Target, a MobF family relaxase from Alphaproteobacteria (possibly a single domain): MVASVSALTSSAQASSYYEADDYYADGGLSPSEWQGAGAEALSLSGEVDRDKFRDLLDGKIAGEQLGTFRDGQLEHRPGWDVTLSAPKSVSIMAEVAGDRRLIAAHGKAVKTAMTHVERHMAATRIRDGGTVGREATGNLVIASFQHGTSRAQDPQLHTHNVIMNATRSEDGAWRSLEPRNAIGNDRAGRDQGRHTVSTRRYATA

Starting minibinder, 75 residues: NLRFIIRLGFGYFQALFRLVQPELRAMIAGAKDGDKKEILKRLLEELDEEYEEMTEEFEEALREAEDEDDDDDDD

Predicted complex (target, then binder):
């Protein structure tokens, strides 16, 4: 399992989950970081602030509120978790060697991969004269959280890249991402086995 | 979609191994002769083997995902 994608359903549970204990955080490295051109547009950098993270997942961005209210409930998909995991050999080596260069290599590989996600996923729908078009925006707001262990406490160097359901259009407005984006596949793959990874790990708590 | 997730994982994996291999070689070159250096050499061999195996798995997964999409579209 090198890559997985899950849709997020609760900003509160996501906030608590991604602040869980991290194997490498005790070494003085920040376990979290803002990424993406959308984060830059919001002047977000460095460690991920919990309140800002939750606000963005709730669609509160740049003084606007994305989504709609229905029966007093916000209807806004918070975002997606794209998890990239190092092979077990690299995870064990990073732990055993105590050498941060392997952890840095993982981080750089993650950033490279997420740059490609930003290029392919960042789009929104716009209505122009009664037709629905697609605008490729090229920006995402990403919160990355690096962990060193699995839930079973085995060495597993991995990064959760939480993509907010928000992107900035050329006109300066923030909009929800195109619902049929490449990352938003909620279906379990028809080839349930070693070939497909599409899970809803955070559907409920 | 499935092909995008597989390509994302493969791209990350390739980038990771290209970065890790030179770091391990530098660690080996800097290590004193002895058991630690030999352990690092064995780990590099294991990583190279794992890279080859994972590459084959990703390529097979991509072929299977593409073949299924083509079959679904060719009714």
């Amino acid at each position: 399992m090198v890559a997985s994608v899950s849709a997020l359903t609760s900003s509160a549970q996501a906030s608590s989950y991604y602040e869980a204990d991290d194997y490498y955080a005790d070494g003085g490295l920040s376990p979290s970081e803002w990424q993406g051109a959308g984060a830059e547009a919001l002047s977000l950098s460095g460690e991920v602030d919990r309140d800002k993270f939750r606000d963005l997942l709730d669609g509160k961005i740049a003084g606007e509120q994305l989504g709609t209210f229905r029966d007093g409930q916000l209807e806004h998909r918070p975002g997606w978790d794209v998890t990239l995991s190092a092979p077990k050999s690299v995870s064990i080596m990073a732990e055993v060697a105590g050498d941060r260069r392997l952890i840095a290599a993982h981080g750089k590989a993650v950033k490279t991969a997420m740059t490609h996600v930003e290029r392919h996923m960042a789009a929104t729908r716009i209505r122009d004269g009664g037709t629905v078009g697609r605008e490729a925006t090229g920006n995402l707001v990403i919160a990355s959280f690096q962990h060193g262990t699995s839930r079973a406490q085995d060495p597993q160097l991995h990064t959760h890249n939480v993509i907010m359901n928000a992107t900035r259009s050329e006109d300066g407005a923030w909009r929800s991402l195109e619902p049929r984006n490449a990352i938003g596949n909620d279906r379990a793959g028809r080839d349930q086995g070693r070939h497909t990874v599409s899970t809803r790990r955070y559907a409920t708590a | 979609n499935l092909r995008f997730i597989i390509r994302l994982g493969f791209g990350y994996f390739q980038a990771l191994f290209r970065l890790v291999q030179p770091e391990l070689r530098a660690m080996i070159a800097g290590a004193k002769d002895g058991d630690k250096k030999e352990i690092l050499k064995r780990l590099l061999e294991e990583l190279d083997e794992e890279y080859e195996e994972m590459t084959e798995e990703f390529e097979e997964a991509l072929r299977e995902a593409e073949d299924e999409d083509d079959d679904d579209d060719d009714d």

The binder's first helix lies along a largely nonpolar target surface that includes Ala86, Pro87, Val90, Ala109 and Val117. Its second helix reaches target Val2, Ser89 and Met93. Nothing here comes from measurement: all structures and outcomes are computed.

## Design 1: Tyr12Phe + Glu60Gln

Binder Tyr12 nestles among target Leu84, Ala109 and Val110, hydrogen-bonding to His106 and the Ala86 backbone. Binder Glu60 has no stable partner. The pair is predicted to be binding-neutral. Phe12 loses both hydrogen bonds but keeps much of the packing, suggesting that the ring matters more than the hydroxyl. The starting sequence remains the working design.

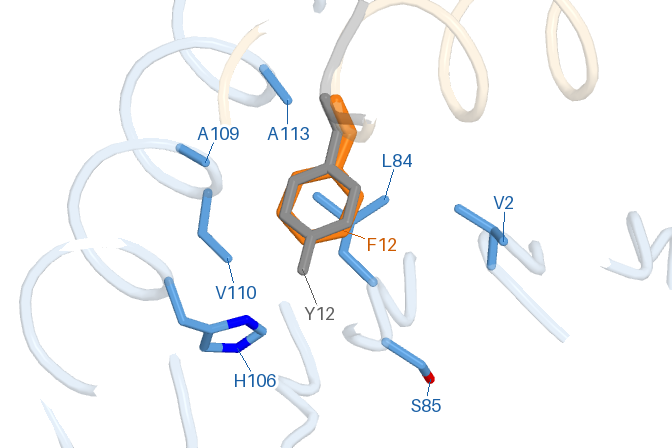
Tyr12Phe near target Leu84, His106 and Ala109, with the old side chain gray, the new one orange and target residues blue. Each close-up shows one of several predicted models, with close polar atoms joined by dashes; the text goes by what most predictions agree on, which may be fewer bonds.

## Design 2: Asn1Met + Leu43Arg

Binder Asn1 grazes target Ala182 and Asn185, while Leu43 rests on target Met93. Engineered into the working design, these swaps preserve predicted binding and are not kept. The binder shifts, with Met1 meeting target Gly184. Arg43 still contacts Met93, perhaps through its aliphatic stem.

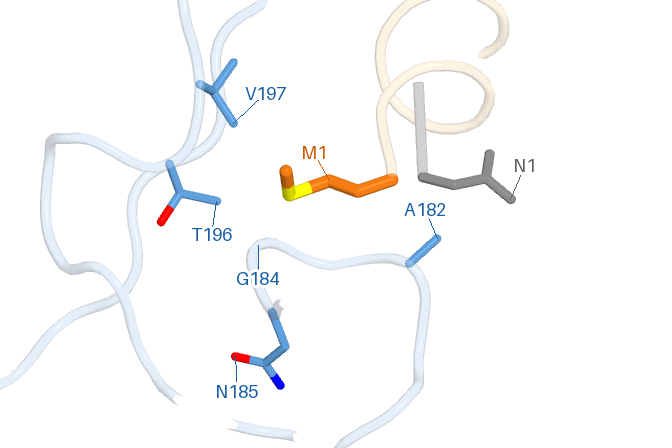
Asn1Met with target Ala182, Gly184 and Asn185.

## Design 3: Leu43Met + Met54Asp

On the binder's second helix, Leu43 touches target Met93 and Met54 touches target Val2. Introducing both swaps raises predicted affinity, making this the working design.

Met43 retains the Met93 contact, and Asp54 hydrogen-bonds to target Thr199. The binder repositions, adding contacts with target Met121, His195 and Arg201. The polar anchor and new seating may both help, but neither swap can be credited alone.

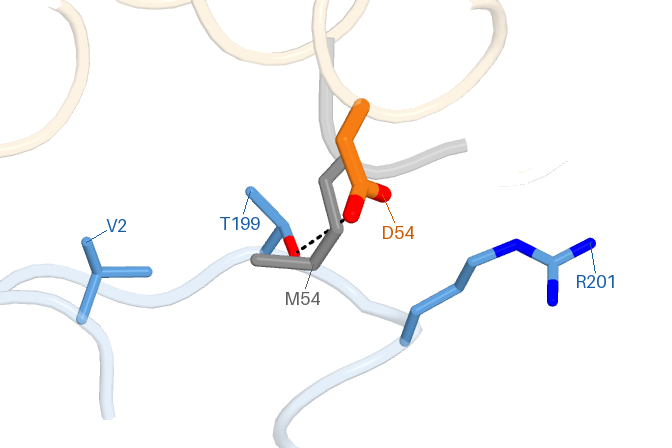
Met54Asp with target Val2, Thr199 and Arg201.

## Design 4: Leu16Tyr + Asp54Asn

Binder Leu16 fits against target Ala86, Pro87, His106 and Ala109, while Asp54 holds target Thr199. The computed verdict is a large loss.

Tyr16 reaches the backbone of target Leu102, but Asn54 lets go of Thr199, and binder Glu50 and Glu53 lose target Arg201. The bulkier ring may unseat the binder, the amide may anchor it less well, or both.

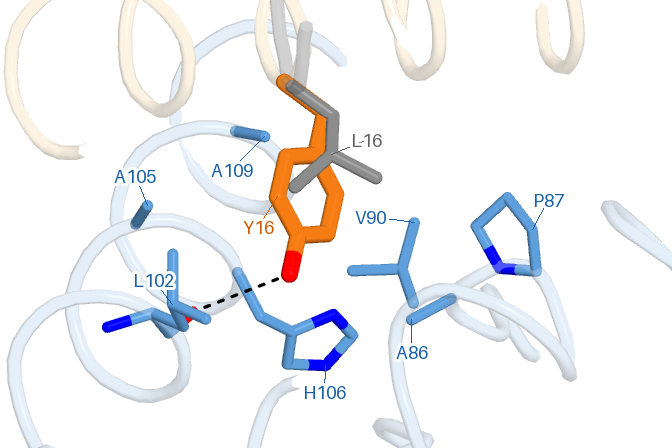
Leu16Tyr among target Ala86, Val90, Leu102 and His106.

## Design 5: Phe17Tyr + Leu19Val

In the first helix, Phe17 leans on target Pro87, and Leu19 on target Ala105 and Lys108. My read of the prediction is a loss in affinity. Val19 keeps both partners, whereas Tyr17 has no lasting contact. The added hydroxyl may suit this spot poorly, though valine's weaker helix preference could also contribute.

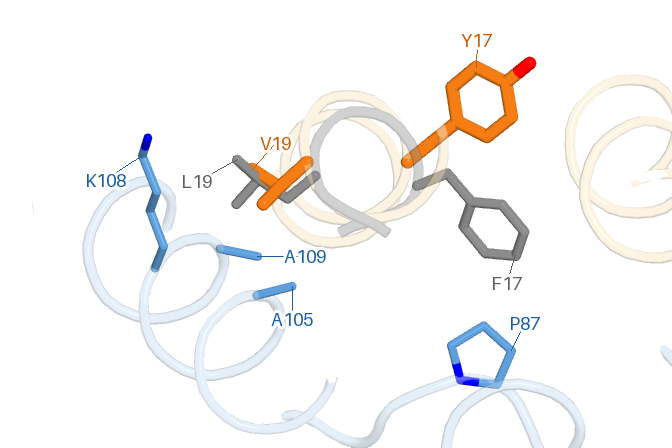
Phe17Tyr + Leu19Val with target Pro87, Ala105 and Lys108.

## Design 6: Ile5Tyr + Phe58Ser

Binder Ile5 covers target Val5 and His195 through Val197, and Phe58 meets target Val2 and Thr199. The way I see it, the pair is a non-event for predicted binding.

Ser58 loses its contacts, the binder shifts, and Tyr5 hydrogen-bonds to the target backbone from Ala182 through Gly184. Those bonds may offset the missing packing. Neither swap is kept.

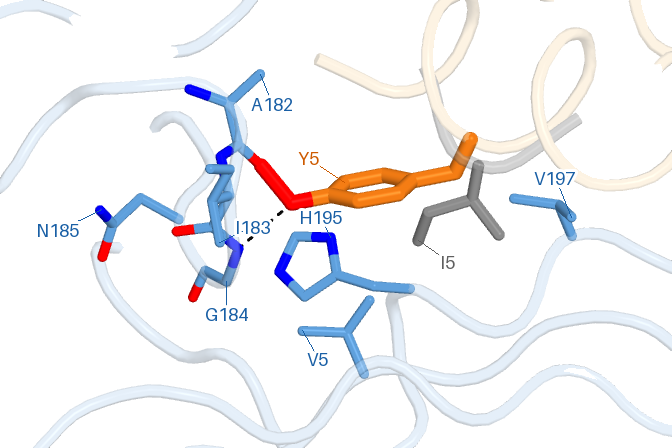
Ile5Tyr with target Val5, Ala182, Ile183 and Gly184.

## Design 7: Tyr12Arg + Glu57Met

Binder Tyr12 fills the pocket by target His106. Binder Glu57 forms a salt bridge and a backbone hydrogen bond with target Arg200. The pair is a large predicted loss for binding.

The binder can no longer be placed reliably, so its new contacts are unknown. Putting a charge in a mostly nonpolar pocket is plausibly costly, and methionine cannot form the salt bridge.

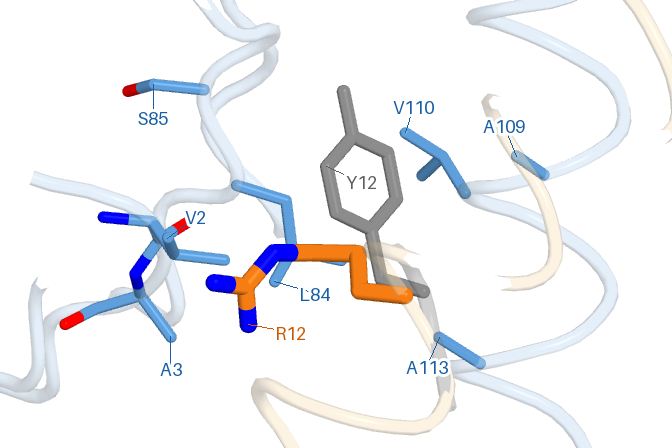
Tyr12Arg overlaid on the earlier pose, with target Leu84, Ala109 and Val110.

## Design 8: Glu23Phe + Leu47Ala

Binder Glu23 pairs with target Arg101, while Leu47 only brushes target Val90 and Met93. Built into the working design, these swaps sharply loosen modelled binding.

Phe23 touches Arg101 without a salt bridge, Ala47 falls short of the target, and binder Met27 loses target Asp99 and Arg101. The ring may disturb this charged edge, or Leu47 may be needed to brace the binder's helices.

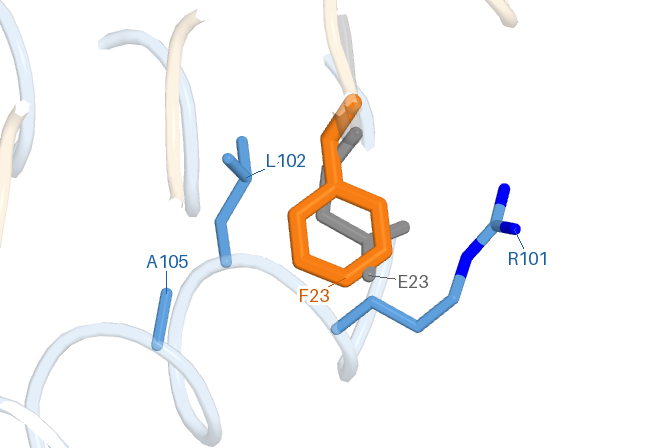
Glu23Phe with target Arg101, Leu102 and Ala105.

## Design 9: Ala15Tyr + Leu19Asp

Both positions face one target helix: Ala15 at its Ala109 and Thr112, Leu19 at its Ala105 and Lys108. Introducing the pair keeps predicted affinity about level. Tyr15 hydrogen-bonds to target His116, and Asp19 trades packing for a salt bridge with Lys108. These effects may cancel, and the working design stands.

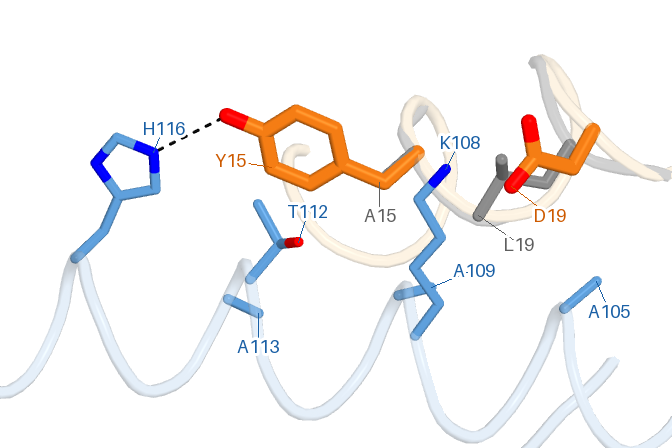
Ala15Tyr + Leu19Asp with target Lys108, Thr112 and His116.

## Design 10: Phe4Met + Asp54Trp

Binder Phe4 spans target Val117, Met121 and Ala182, and Asp54 bonds to target Thr199. The predicted verdict is a loss. Met4 retains only Met121. Trp54 finds target Val2, Pro87 and Tyr202 but gives up the hydrogen bond, and its new packing apparently cannot cover the combined cost.

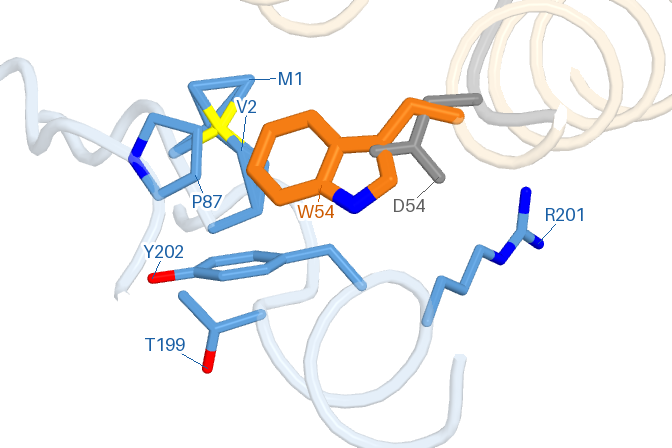
Asp54Trp with target Val2, Pro87, Thr199 and Tyr202.

## Design 11: Phe4Met + Glu57Arg

Binder Phe4 again starts on the patch around target Val117, while Glu57 engages target Thr199 and Arg200. I read this one as a drop in computed affinity.

Met4 again keeps only target Met121. Arg57 merely skims target Tyr202, and neighboring contacts with target Arg201 disappear, plausibly through charge repulsion. Phe4Met features in two losses but is never tested alone.

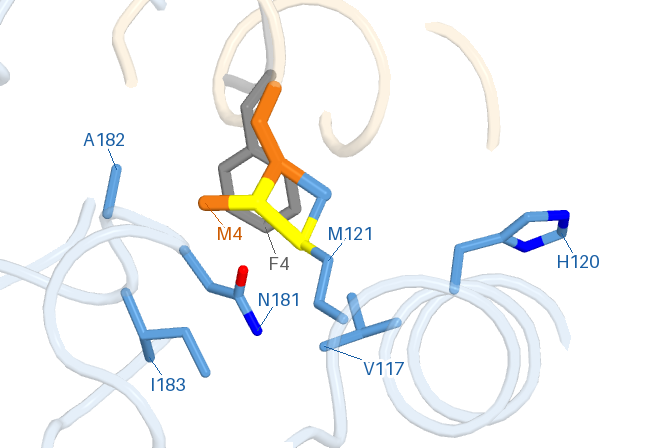
Phe4Met with target Val117, Met121 and Ala182.

## Design 12: Asn1Asp + Leu24Phe

Binder Asn1 sits against target Ala182, and Leu24 against target Met93. As I see it, this is a loss for predicted binding.

Asp1 hardly reaches Ala182, while Phe24 adds target Leu102. Binder Met27 loses target Arg101, and Glu57 loses part of its hold on target Thr199 and Arg200. Crowding by the ring is possible, but the contacts don't settle the cause.

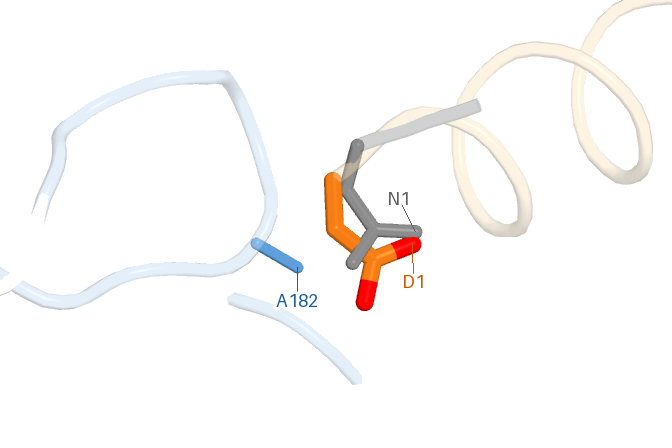
Asn1Asp beside target Ala182.

## Design 13: Glu23Gln + Glu50Gln

Binder Glu23 forms a salt bridge with target Arg101, and Glu50 hydrogen-bonds to target Ser89 while touching Arg201. The pair is computed to be binding-neutral and is not kept.

Gln23 still lies against Arg101. Gln50 keeps Ser89 and adds a bond to the Arg201 backbone. Neither charge seems essential, although the added bond could mask a cost.

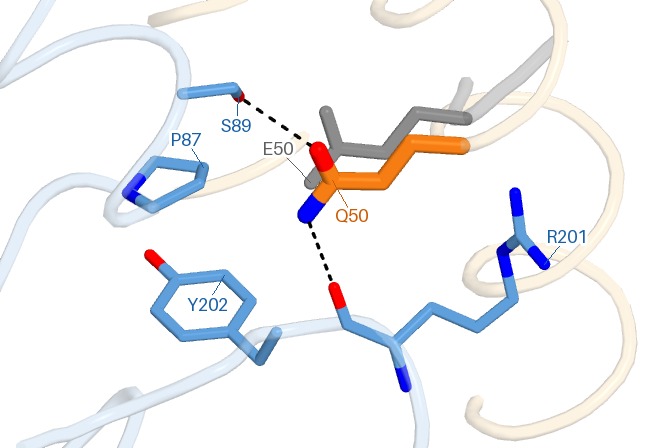
Glu50Gln with target Ser89 and Arg201.

## Design 14: Gly9Ala + Ala15Glu

In the first helix, Gly9 scarcely reaches target Val2 and Ala3, while Ala15 contacts target Ala109 and Thr112. Engineered in together, the swaps tighten predicted binding, and both join the working design.

Ala9 now presses against target Val2 and Val197, while Glu15 keeps the same partners. A methyl that fills a gap and steadies the helix is a reasonable explanation, though Glu15 may contribute too.

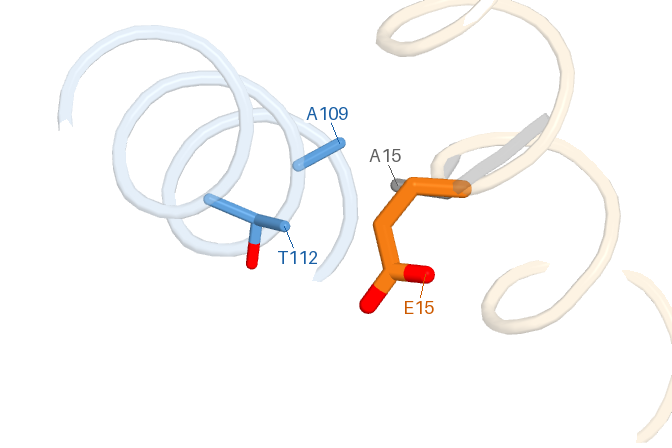
Ala15Glu with target Ala109 and Thr112.

## Design 15: Asn1Ser + Leu2Arg

At the binder's tip, Asn1 lightly touches target Ala182 and Asn185, and Leu2 has no regular partner. Introducing these swaps leaves expected affinity about the same, so neither is kept. Ser1 makes a backbone-to-backbone hydrogen bond with Ala182, while Arg2 stays unengaged. A bond at a flexible end may be worth little.

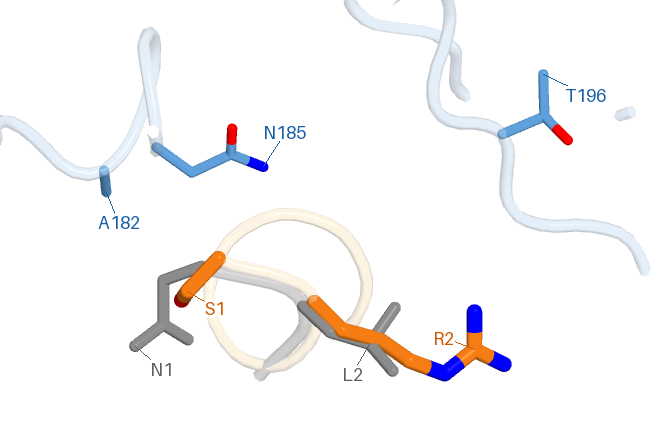
Asn1Ser + Leu2Arg with target Ala182, Asn185 and Thr196.

## Design 16: Glu23Ala + Asp54Thr

Binder Glu23 pairs with target Arg101, and Asp54 hydrogen-bonds to target Thr199. The modelled verdict is neutral, leaving the working design unchanged.

Ala23 only grazes Arg101 and Leu102 on the target, and Thr54 touches Thr199 without the bond. Both polar interactions therefore look dispensable here, which argues against that hydrogen bond alone explaining design 3.

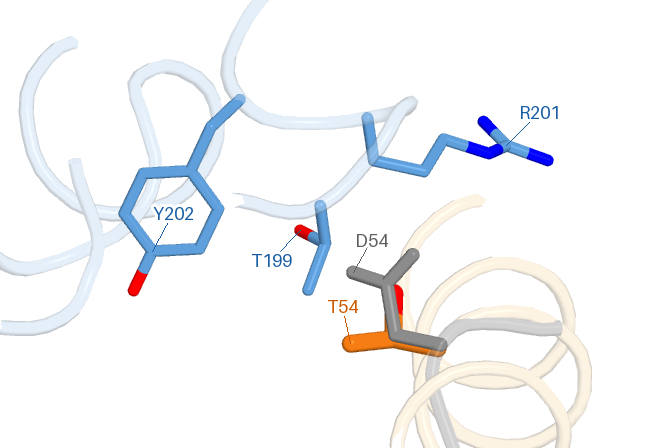
Asp54Thr with target Thr199, Arg201 and Tyr202.

## What the predictions favor

The best predicted binder is design 14, carrying Gly9Ala + Ala15Glu + Leu43Met + Met54Asp: NLRFIIRLAFGYFQELFRLVQPELRAMIAGAKDGDKKEILKRMLEELDEEYEEDTEEFEEALREAEDEDDDDDDD

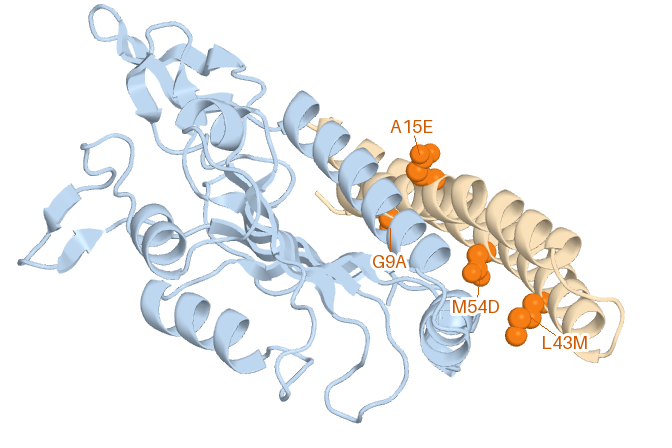
The final complex, with the target pale blue, the binder pale orange and side chains changed from the start as orange spheres.

The predictions favor a closely fitting, nonpolar face on the binder's first helix. That means aromatic rings at positions 4, 12 and 17, alanine at 9, and leucine at 16 and 24. Position 12 accepts tyrosine or phenylalanine, and positions 15 and 23 allow more variety.

On the second helix, they favor Met43 against target Met93, a hydrogen-bonding residue at 50, a short side chain such as aspartate or threonine at 54, and glutamate at 57 facing target Arg200.

Because the swaps come in pairs, the warnings are inferences. The predictions discourage positive charge at binder positions 12 and 57, bulky rings at 16, 23, 24 and 54, and trimming Phe4 or Leu47. They also weigh against Asn54 and against Tyr17 combined with Val19.